User: How does a small protein grip a site that mixes charged side chains, exposed aromatic rings and a stretch of bare backbone? The target is a DNA alkylation repair protein from Actinomycetes, and the binder is a 94-residue minibinder.

Target sequence: MTTLATTIRSALADAADPERAAGQQAYMKSTMPFRGVSLPHVRTAVRAAATGERDPAILRTSALELWDEARFREDRYAAMALLALRPARGDLAIVPLIEHMVRTGRWWDFTDDLAHRVAELHDAQPAATAALVRRWSTDDDMWVRRIAIISQLGRRDRVDAALLSDVITPNLADPEFFIRKAIGWALREYARVAPAWVAAFVAERPLSPLSRREALKHIGDQSASGTTASATVSGAATRPSRT

Starting binder: MKFDFNKVDKEELRKDLADVLSVLEENVDIEVKDGKLYITLKGQSDPSEPLDIAYDVYELFKRKYPDLNPKVTATEVEGPLGFPEIAIRVEEEN

The two are predicted to dock like this:
């Protein structure tokens, strides 16, 4: 293993909290054990260990070693966090690592984090990334198809609508929950900037009930911008009874 | 008359919540405590905003329990990995 990879593994072992580990494992339904380290702490430990490292090849090699030699799930979170560091971003050289991690990880916590790396590739390498995700959208592996479908999340008005249609369309009949949810998610987020396009897309195609409901969630109801940590909905608490 | 949350069919409600909220049934936990109903949504890849969740739950309870005047609070809390979980409280508004 690289010195960087061994440093990261050691930092995670030092941060271990066995009392939290079993709960984390059950929460993720993971066959791989946990050390008890939170994701924010994993990311902080990776950034600290990689301070001053500018060589993207060292970041990629360390990520692969942490992923393939993972003993605890946080080793894999650390591998993904290395790919999120600036020297590694937007470089097509990370594509084989992303694909490997998606195919061997086979769960939403890995797939959805790695999708952020693909969104960065869309910005840096638009033509190559479009061709890649079109190929991924028909892969036999549902997690590869899922990352293709959600690969444009966060791009708002930079979303390529033709590409979005192309990656969703082959998957419309898929009964898998994580695929139906991915379709709904991608369309719901695009509807925030292109509601007429999404409404037409949904009207013209046979979406699953889940995908359709999610895609249309905000169409016709212009939600106030901004998120809050808490919200309360009630009827007219001050309204008199009609009886 | 106060609505009795202990008489709610939790299995049926869990399925309805999973459908309305677009989550897996096994990620929905329901507990009745102190005359209120508590729902926990375990971590999901697609985090919904608390306002959206509170609206969806409110509308479901209005449909299922027409005699209930529900007050629904949804709060984002930190899950065991640092992923957000949603804690939902349903109570009768008086």
């Amino acid at each position: 293993m690289t010195t960087l990879a061994t440093t990261i593994r050691s930092a995670l072992a030092d941060a271990a909290d066995p009392e939290r580990a079993a709960g984390q494992q059950a929460y993720m339904k993971s066959t791989m054990p946990f050390r008890g380290v939170s994701l924010p702490h994993v990311r902080t430990a990776v950034r600290a260990a990689a301070t001053g490292e500018r060589d993207p090849a060292i970041l990629r090699t360390s990520a692969l070693e942490l992923w393939d030699e993972a003993r605890f799930r946080e080793d894999r979170y650390a591998a993904m966090a290395l790919l999120a560091l600036r020297p590694a971003r937007g470089d097509l050289a990370i594509v084989p690592l992303i694909e490997h991690m998606v195919r061997t990880g086979r769960w939403w916590d890995f797939t959805d984090d790695l999708a952020h790396r693909v969104a960065e590739l869309h910005d840096a390498q638009p033509a190559a990334t479009a061709a890649l995700v079109r190929r991924w959208s028909t892969d036999d592996d549902m997690w590869v198809r899922r990352i293709a479908i959600i690969s444009q999340l966060g791009r708002r008005d930079r979303v390529d609508a033709a590409l979005l249609s192309d990656v969703i369309t082959p998957n419309l009949a898929d009964p898998e929950f994580f695929i139906r949810k991915a379709i709904g998610w991608a369309l719901r987020e695009y509807a925030r900037v292109a509601p007429a396009w999404v409404a037409a897309f949904v009207a013209e195609r046979p979406l699953s009930p889940l995908s359709r409901r999610e895609a249309l969630k905000h169409i016709g109801d212009q939600s106030a911008s901004g998120t809050t940590a808490s919200a309360t909905v009630s009827g007219a608490a001050t309204r008199p009874s009609r009886t | 008359m106060k609505f009795d949350f202990n008489k709610v069919d939790k299995e049926e409600l869990r399925k309805d919540l999973a459908d309305v909220l677009s989550v897996l049934e096994e990620n929905v936990d329901i507990e009745v405590k102190d005359g209120k109903l508590y729902i926990t949504l375990k971590g999901q890849s697609d985090p919904s905003e608390p306002l959206d969740i509170a609206y969806d739950v409110y509308e479901l309870f209005k449909r299922k329990y027409p005699d209930l005047n529900p007050k629904v609070t949804a709060t984002e809390v930190e899950g065991p990995l640092g992923f957000p979980e949603i804690a939902i409280r349903v109570e009768e508004e008086n």

Expert: Each surface calls for different chemistry: polar partners for charges, close packing for rings, and hydrogen bonds for backbone. All structures and effects on binding here are a model's estimates, not measurements.

Initially, the binder's P80, L81 and F83 lie against the helical region around the target's Y27. Binder S22, S45 and D46 meet a polar area that includes target D112, K181 and R188. The binder's third strand pairs with target A229 to V233, with its second helix alongside.

User: What happens with K71L and E93A?

Expert: Computed binding is about the same. On the binder's third strand, leucine rests against target T232 and S234 much as lysine does. Near the binder's end, alanine gives up the glutamate's hydrogen bond to target S234. Neither charge seems essential, and the starting design remains the running best.

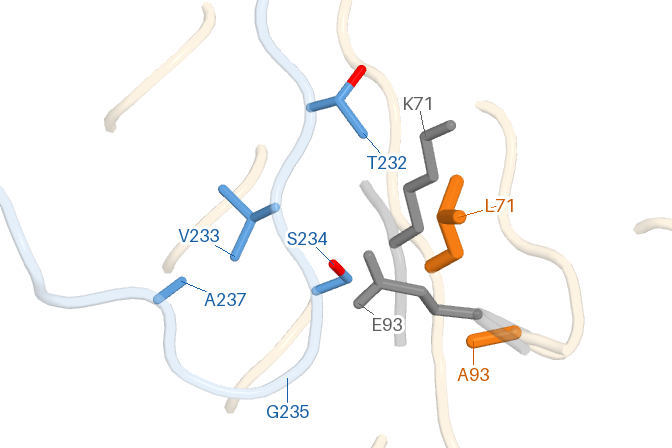
K71L and E93A near target T232 to G235, with old side chains in gray, new ones in orange and target residues in blue. Here and below, any dashes link polar atoms that lie close in one sampled model; the text counts only contacts that most of the models share.

User: And E49Q with Y55M?

Expert: The ranking hardly moves, so neither is kept. The binder's loop residue 49 only grazes the target as either glutamate or glutamine. In the second helix, methionine makes less contact with target V233 than tyrosine does, at no evident cost to the pair.

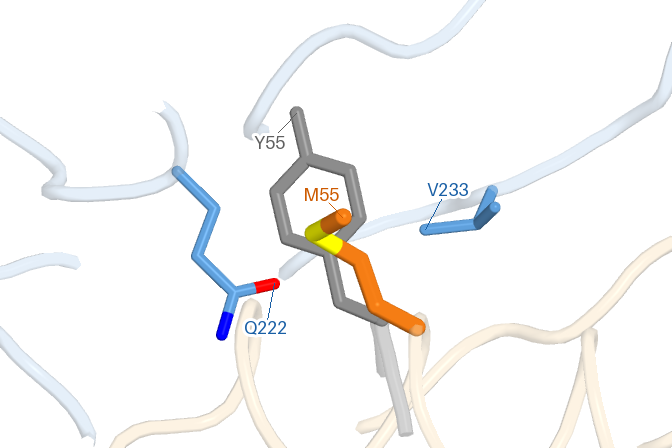
Y55M beside target Q222 and V233.

User: What about A74I with L81I?

Expert: This variant is predicted to bind better and becomes the running best. In the binder's loop, L81 touches target Q24, Y27 and F34. Isoleucine keeps these, adds target M28 and Y77, and forms a backbone hydrogen bond with target L39. Meanwhile, binder position 74 loses its steady backbone bonds to target S230 and A231. A snugger fit at 81 is the likelier explanation, although the mutations arrive together.

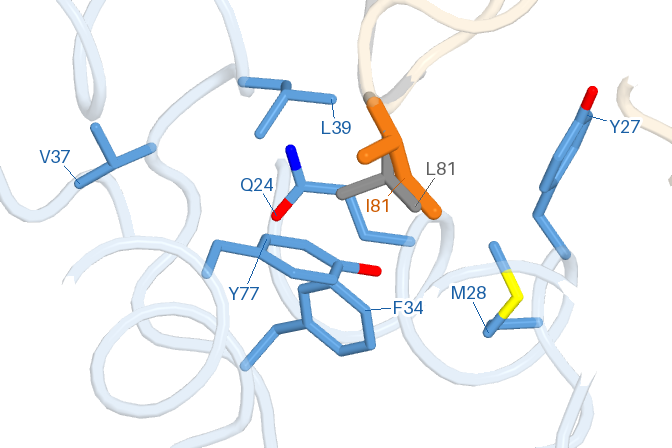
L81I among target Q24, Y27, M28, F34, L39 and Y77.

User: How do Q44N and E76Q fare?

Expert: The calculation shows no real preference, and both are left behind. The shorter amide at binder loop position 44 still only brushes target W108 and K181. Binder Q76 gains a hydrogen bond to target A229, but it runs between backbones and does not require glutamine.

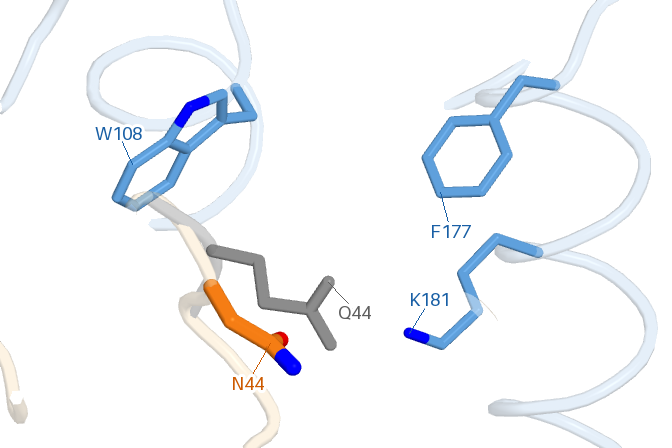
Q44N near target W108, F177 and K181.

User: What do K42Q and F83W do?

Expert: Computed binding goes down, so the running best stands. Binder loop residue 42 leans on target Y27 either way. F83, on the binder's fourth strand, nestles among target Y27, M28, L39, W108 and D109, whereas tryptophan retains only L39. The larger ring probably fits poorly, though K42Q may contribute.

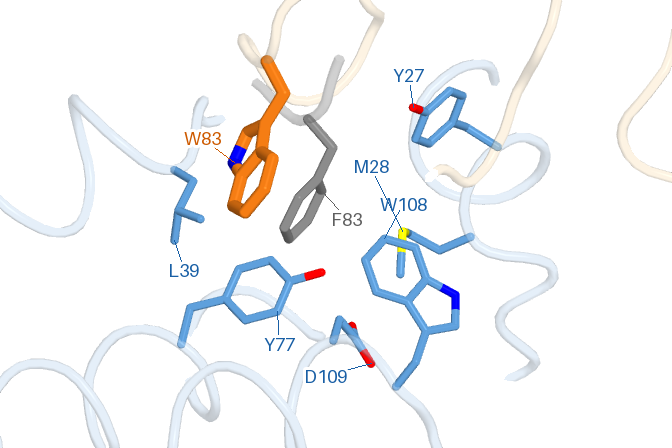
F83W with target Y27, M28, L39, W108 and D109.

User: What about E85I alone?

Expert: Predicted binding is stronger, and this becomes the running best. Glutamate on the binder's fourth strand makes only glancing contact with target Y27, while isoleucine settles against it. A nonpolar side chain plausibly covers the ring better than a carboxylate that prefers water. The gain comes despite binder D52 losing its hydrogen bond to target H218.

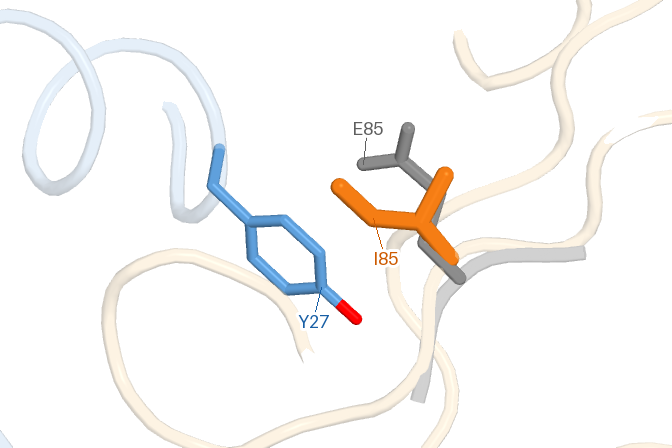
E85I next to target Y27.

User: And P50F?

Expert: It ranks far lower and is dropped. Both proline and phenylalanine, early in the binder's second helix, lie against target A229 and S230, so those contacts do not explain the fall. Elsewhere, new salt bridges form while binder D19 and E26 lose backbone hydrogen bonds to target R213 and K29. Proline's compact, rigid ring may set a local shape that phenylalanine disturbs.

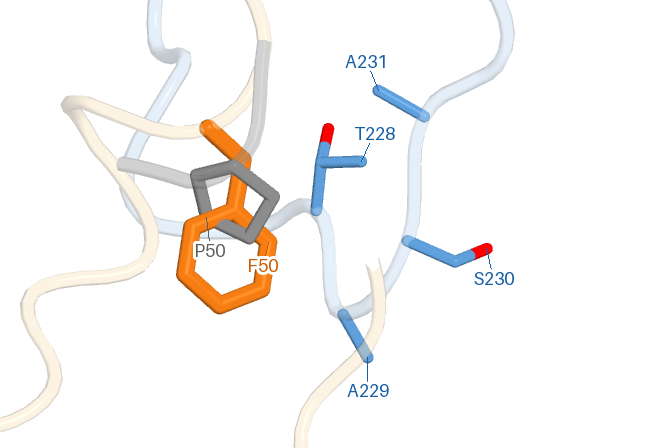
P50F alongside target T228 to A231.

User: What comes of L51H with I81T?

Expert: The pair is disfavored by the calculation and is not carried forward. Histidine in the binder's second helix loses most of leucine's contact with target A231. Threonine at binder position 81 preserves the backbone bond to target L39 but no longer reaches target Y77. It is branched like isoleucine, but smaller and more polar, which may suit these aromatic neighbors less well. Either mutation could be responsible.

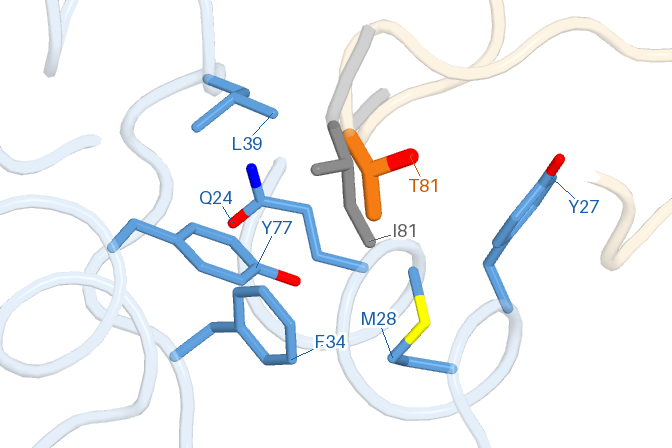
I81T amid target Y27, M28, F34, L39 and Y77.

User: How about S45Y and F83E?

Expert: Predicted binding is far weaker, and neither stays. Tyrosine at binder loop position 45 still touches target W108 but loses serine's hydrogen bond to target D112. Binder E83 hydrogen-bonds to target Y27 yet abandons M28, L39, W108 and D109. A carboxylate is likely unwelcome among largely nonpolar groups and near an aspartate, though the two mutations' effects cannot be separated.

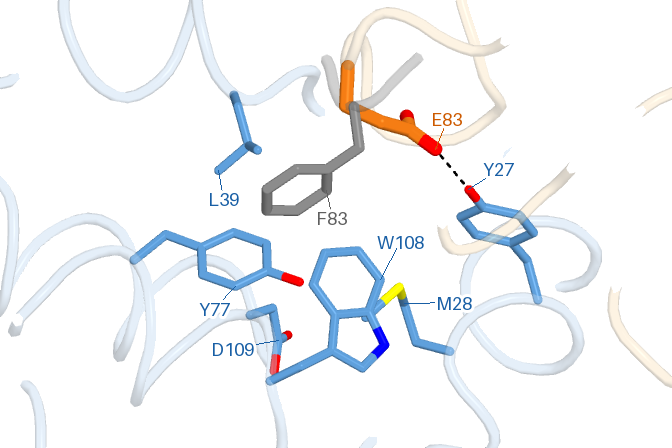
F83E with target Y27, M28, L39, W108 and D109.

User: What happens with Q44I and I74A?

Expert: Computed binding goes up, making this the running best. I74A restores the binder's original alanine. In this comparison both residues at 74 pair with the backbone of target A231, and alanine adds a backbone bond to target S230.

Binder Q44 has a hydrogen bond to target K181 here, which isoleucine gives up while making little contact itself. However, neighboring binder G43 and S45 gain hydrogen bonds to target W108 and R146, respectively. Better strand pairing, a resettled loop, or both could account for the gain.

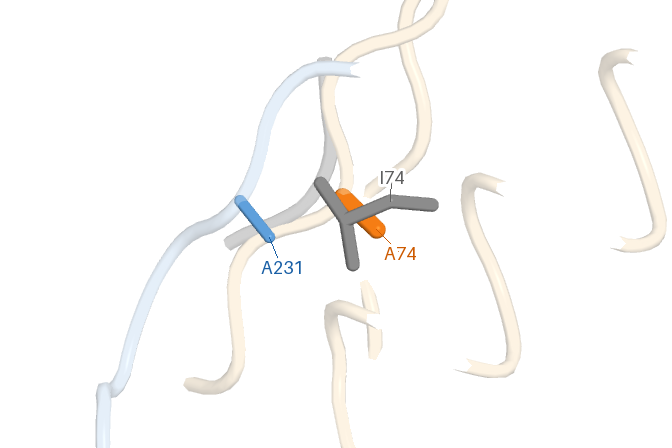
I74A opposite target A231.

User: And L51Y with E76D?

Expert: The variant ranks about level with the running best, which stays. Binder Y51 extends leucine's contact with target A231 to V233, and binder D76 keeps the backbone bond to target A229 while lying closer against it. The added contact brings no clear predicted benefit.

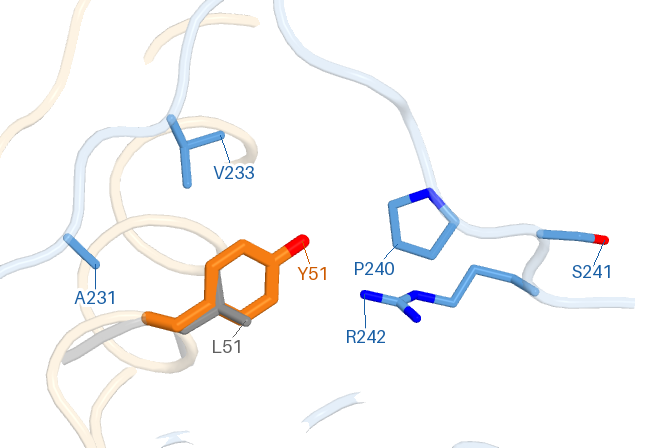
L51Y near target A231, V233 and P240.

User: What about L51D with D56E?

Expert: Computed binding is essentially unchanged, so these are set aside. In the binder's second helix, D51 has only faint contact with target A231, and E56 loses aspartate's salt bridge to target K217. Both contacts appear dispensable. This tolerance at 51 also points toward I81T as the cause of the earlier decline with L51H.

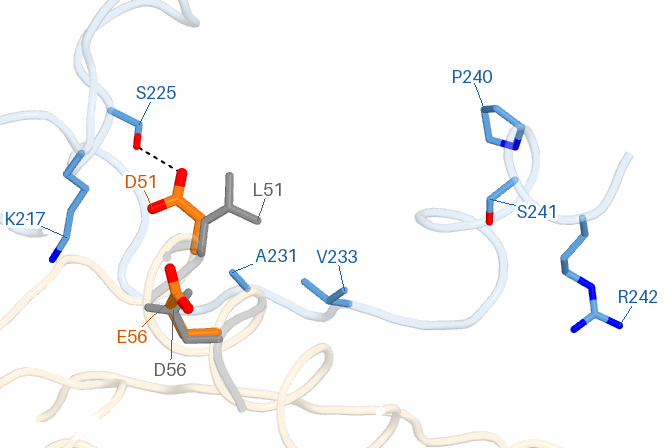
L51D and D56E with target K217, S225, A231 and V233.

User: How do S22L and A74T compare?

Expert: They are neither favored nor disfavored, and are not kept. Leucine in the binder's loop loses serine's hydrogen bond to target E214 but retains the backbone bond to K181 and rests against L210, R213 and E214. Nonpolar contact may offset the lost bond. Binder T74 keeps alanine's backbone bonds to target S230 and A231, so a small branched residue can fit there.

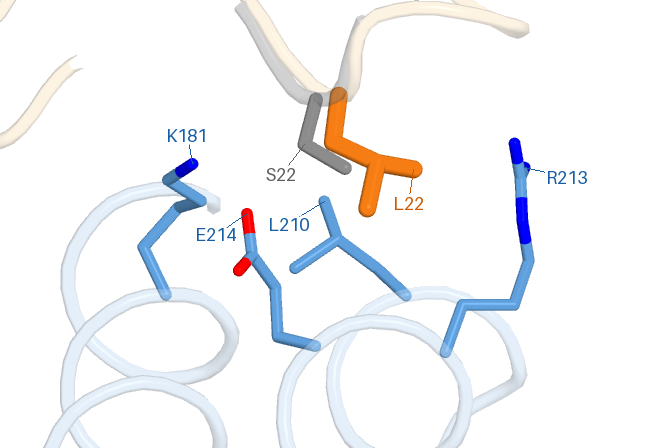
S22L among target K181, L210, R213 and E214.

User: What about E49D and F83N?

Expert: This variant is predicted to bind worse, leaving the running best in place. Binder residue 49 trades hydrogen bonds with target S225 and G226 for a salt bridge to R192. Binder N83 hydrogen-bonds to target Y27 but loses M28, L39, W108 and D109, as glutamate does. Since asparagine is neutral, lost packing is a more consistent explanation than charge alone, though E49D may play a part.

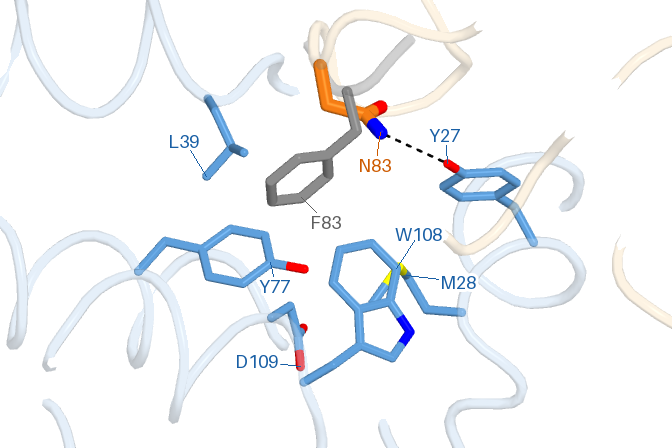
F83N with target Y27, M28, L39, W108 and D109.

User: And L51I?

Expert: Predicted binding holds steady, and leucine stays. Isoleucine in the binder's second helix keeps contact with target A231 and adds P240, again suggesting a permissive position.

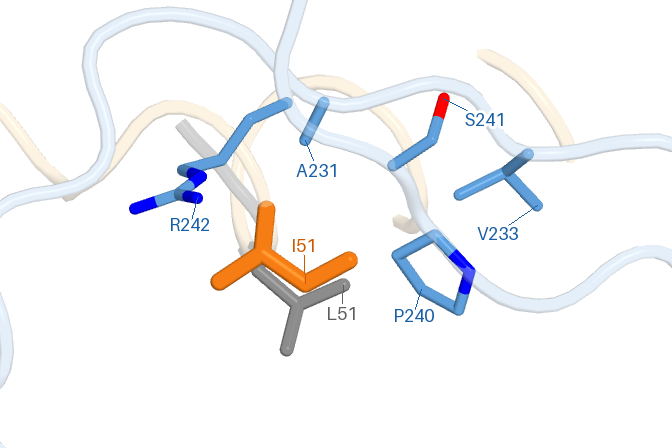
L51I beside target A231, V233 and P240.

User: Which design is best overall?

Expert: The one carrying Q44I, L81I and E85I, with position 74 back at alanine. It ranks far higher than the start, and its predicted interface is confident.

Final binder: MKFDFNKVDKEELRKDLADVLSVLEENVDIEVKDGKLYITLKGISDPSEPLDIAYDVYELFKRKYPDLNPKVTATEVEGPIGFPIIAIRVEEEN

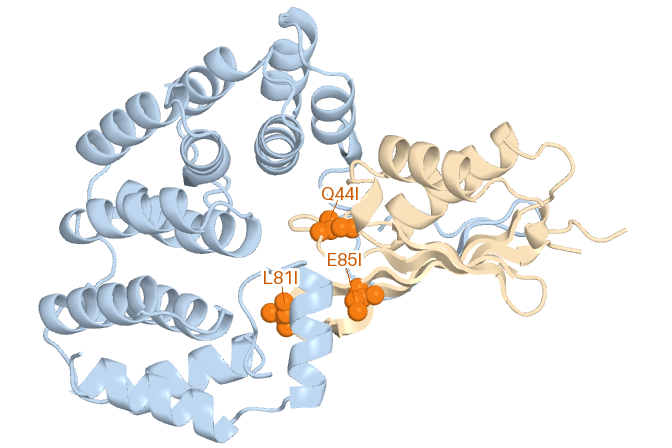
The final complex, with the target in pale blue, the binder in pale orange and side chains that differ from the start as orange spheres.

User: So what does this target want from a binder?

Expert: The predictions favor well-fitted nonpolar side chains around target Y27: isoleucine at binder positions 81 and 85, and phenylalanine at 83. Only E85I shows its benefit in isolation. Every variant replacing F83, whether with a larger, charged or polar residue, ranks lower, though each includes another mutation.

They also favor keeping binder P50 and the backbone pairing with target A229 to V233, with alanine or threonine at binder position 74. In the polar area, the best design retains binder S45 against target D112 and R146, and binder D46 against target W185 and R188. The adjacent binder I44 may help indirectly.

Binder positions 22, 51, 56, 71, 76 and 93 appear tolerant of the changes tried. The calculation argues against phenylalanine at 50 and, less directly, tyrosine at 45 and threonine at 81, and against trading nonpolar packing at 83 for a hydrogen bond.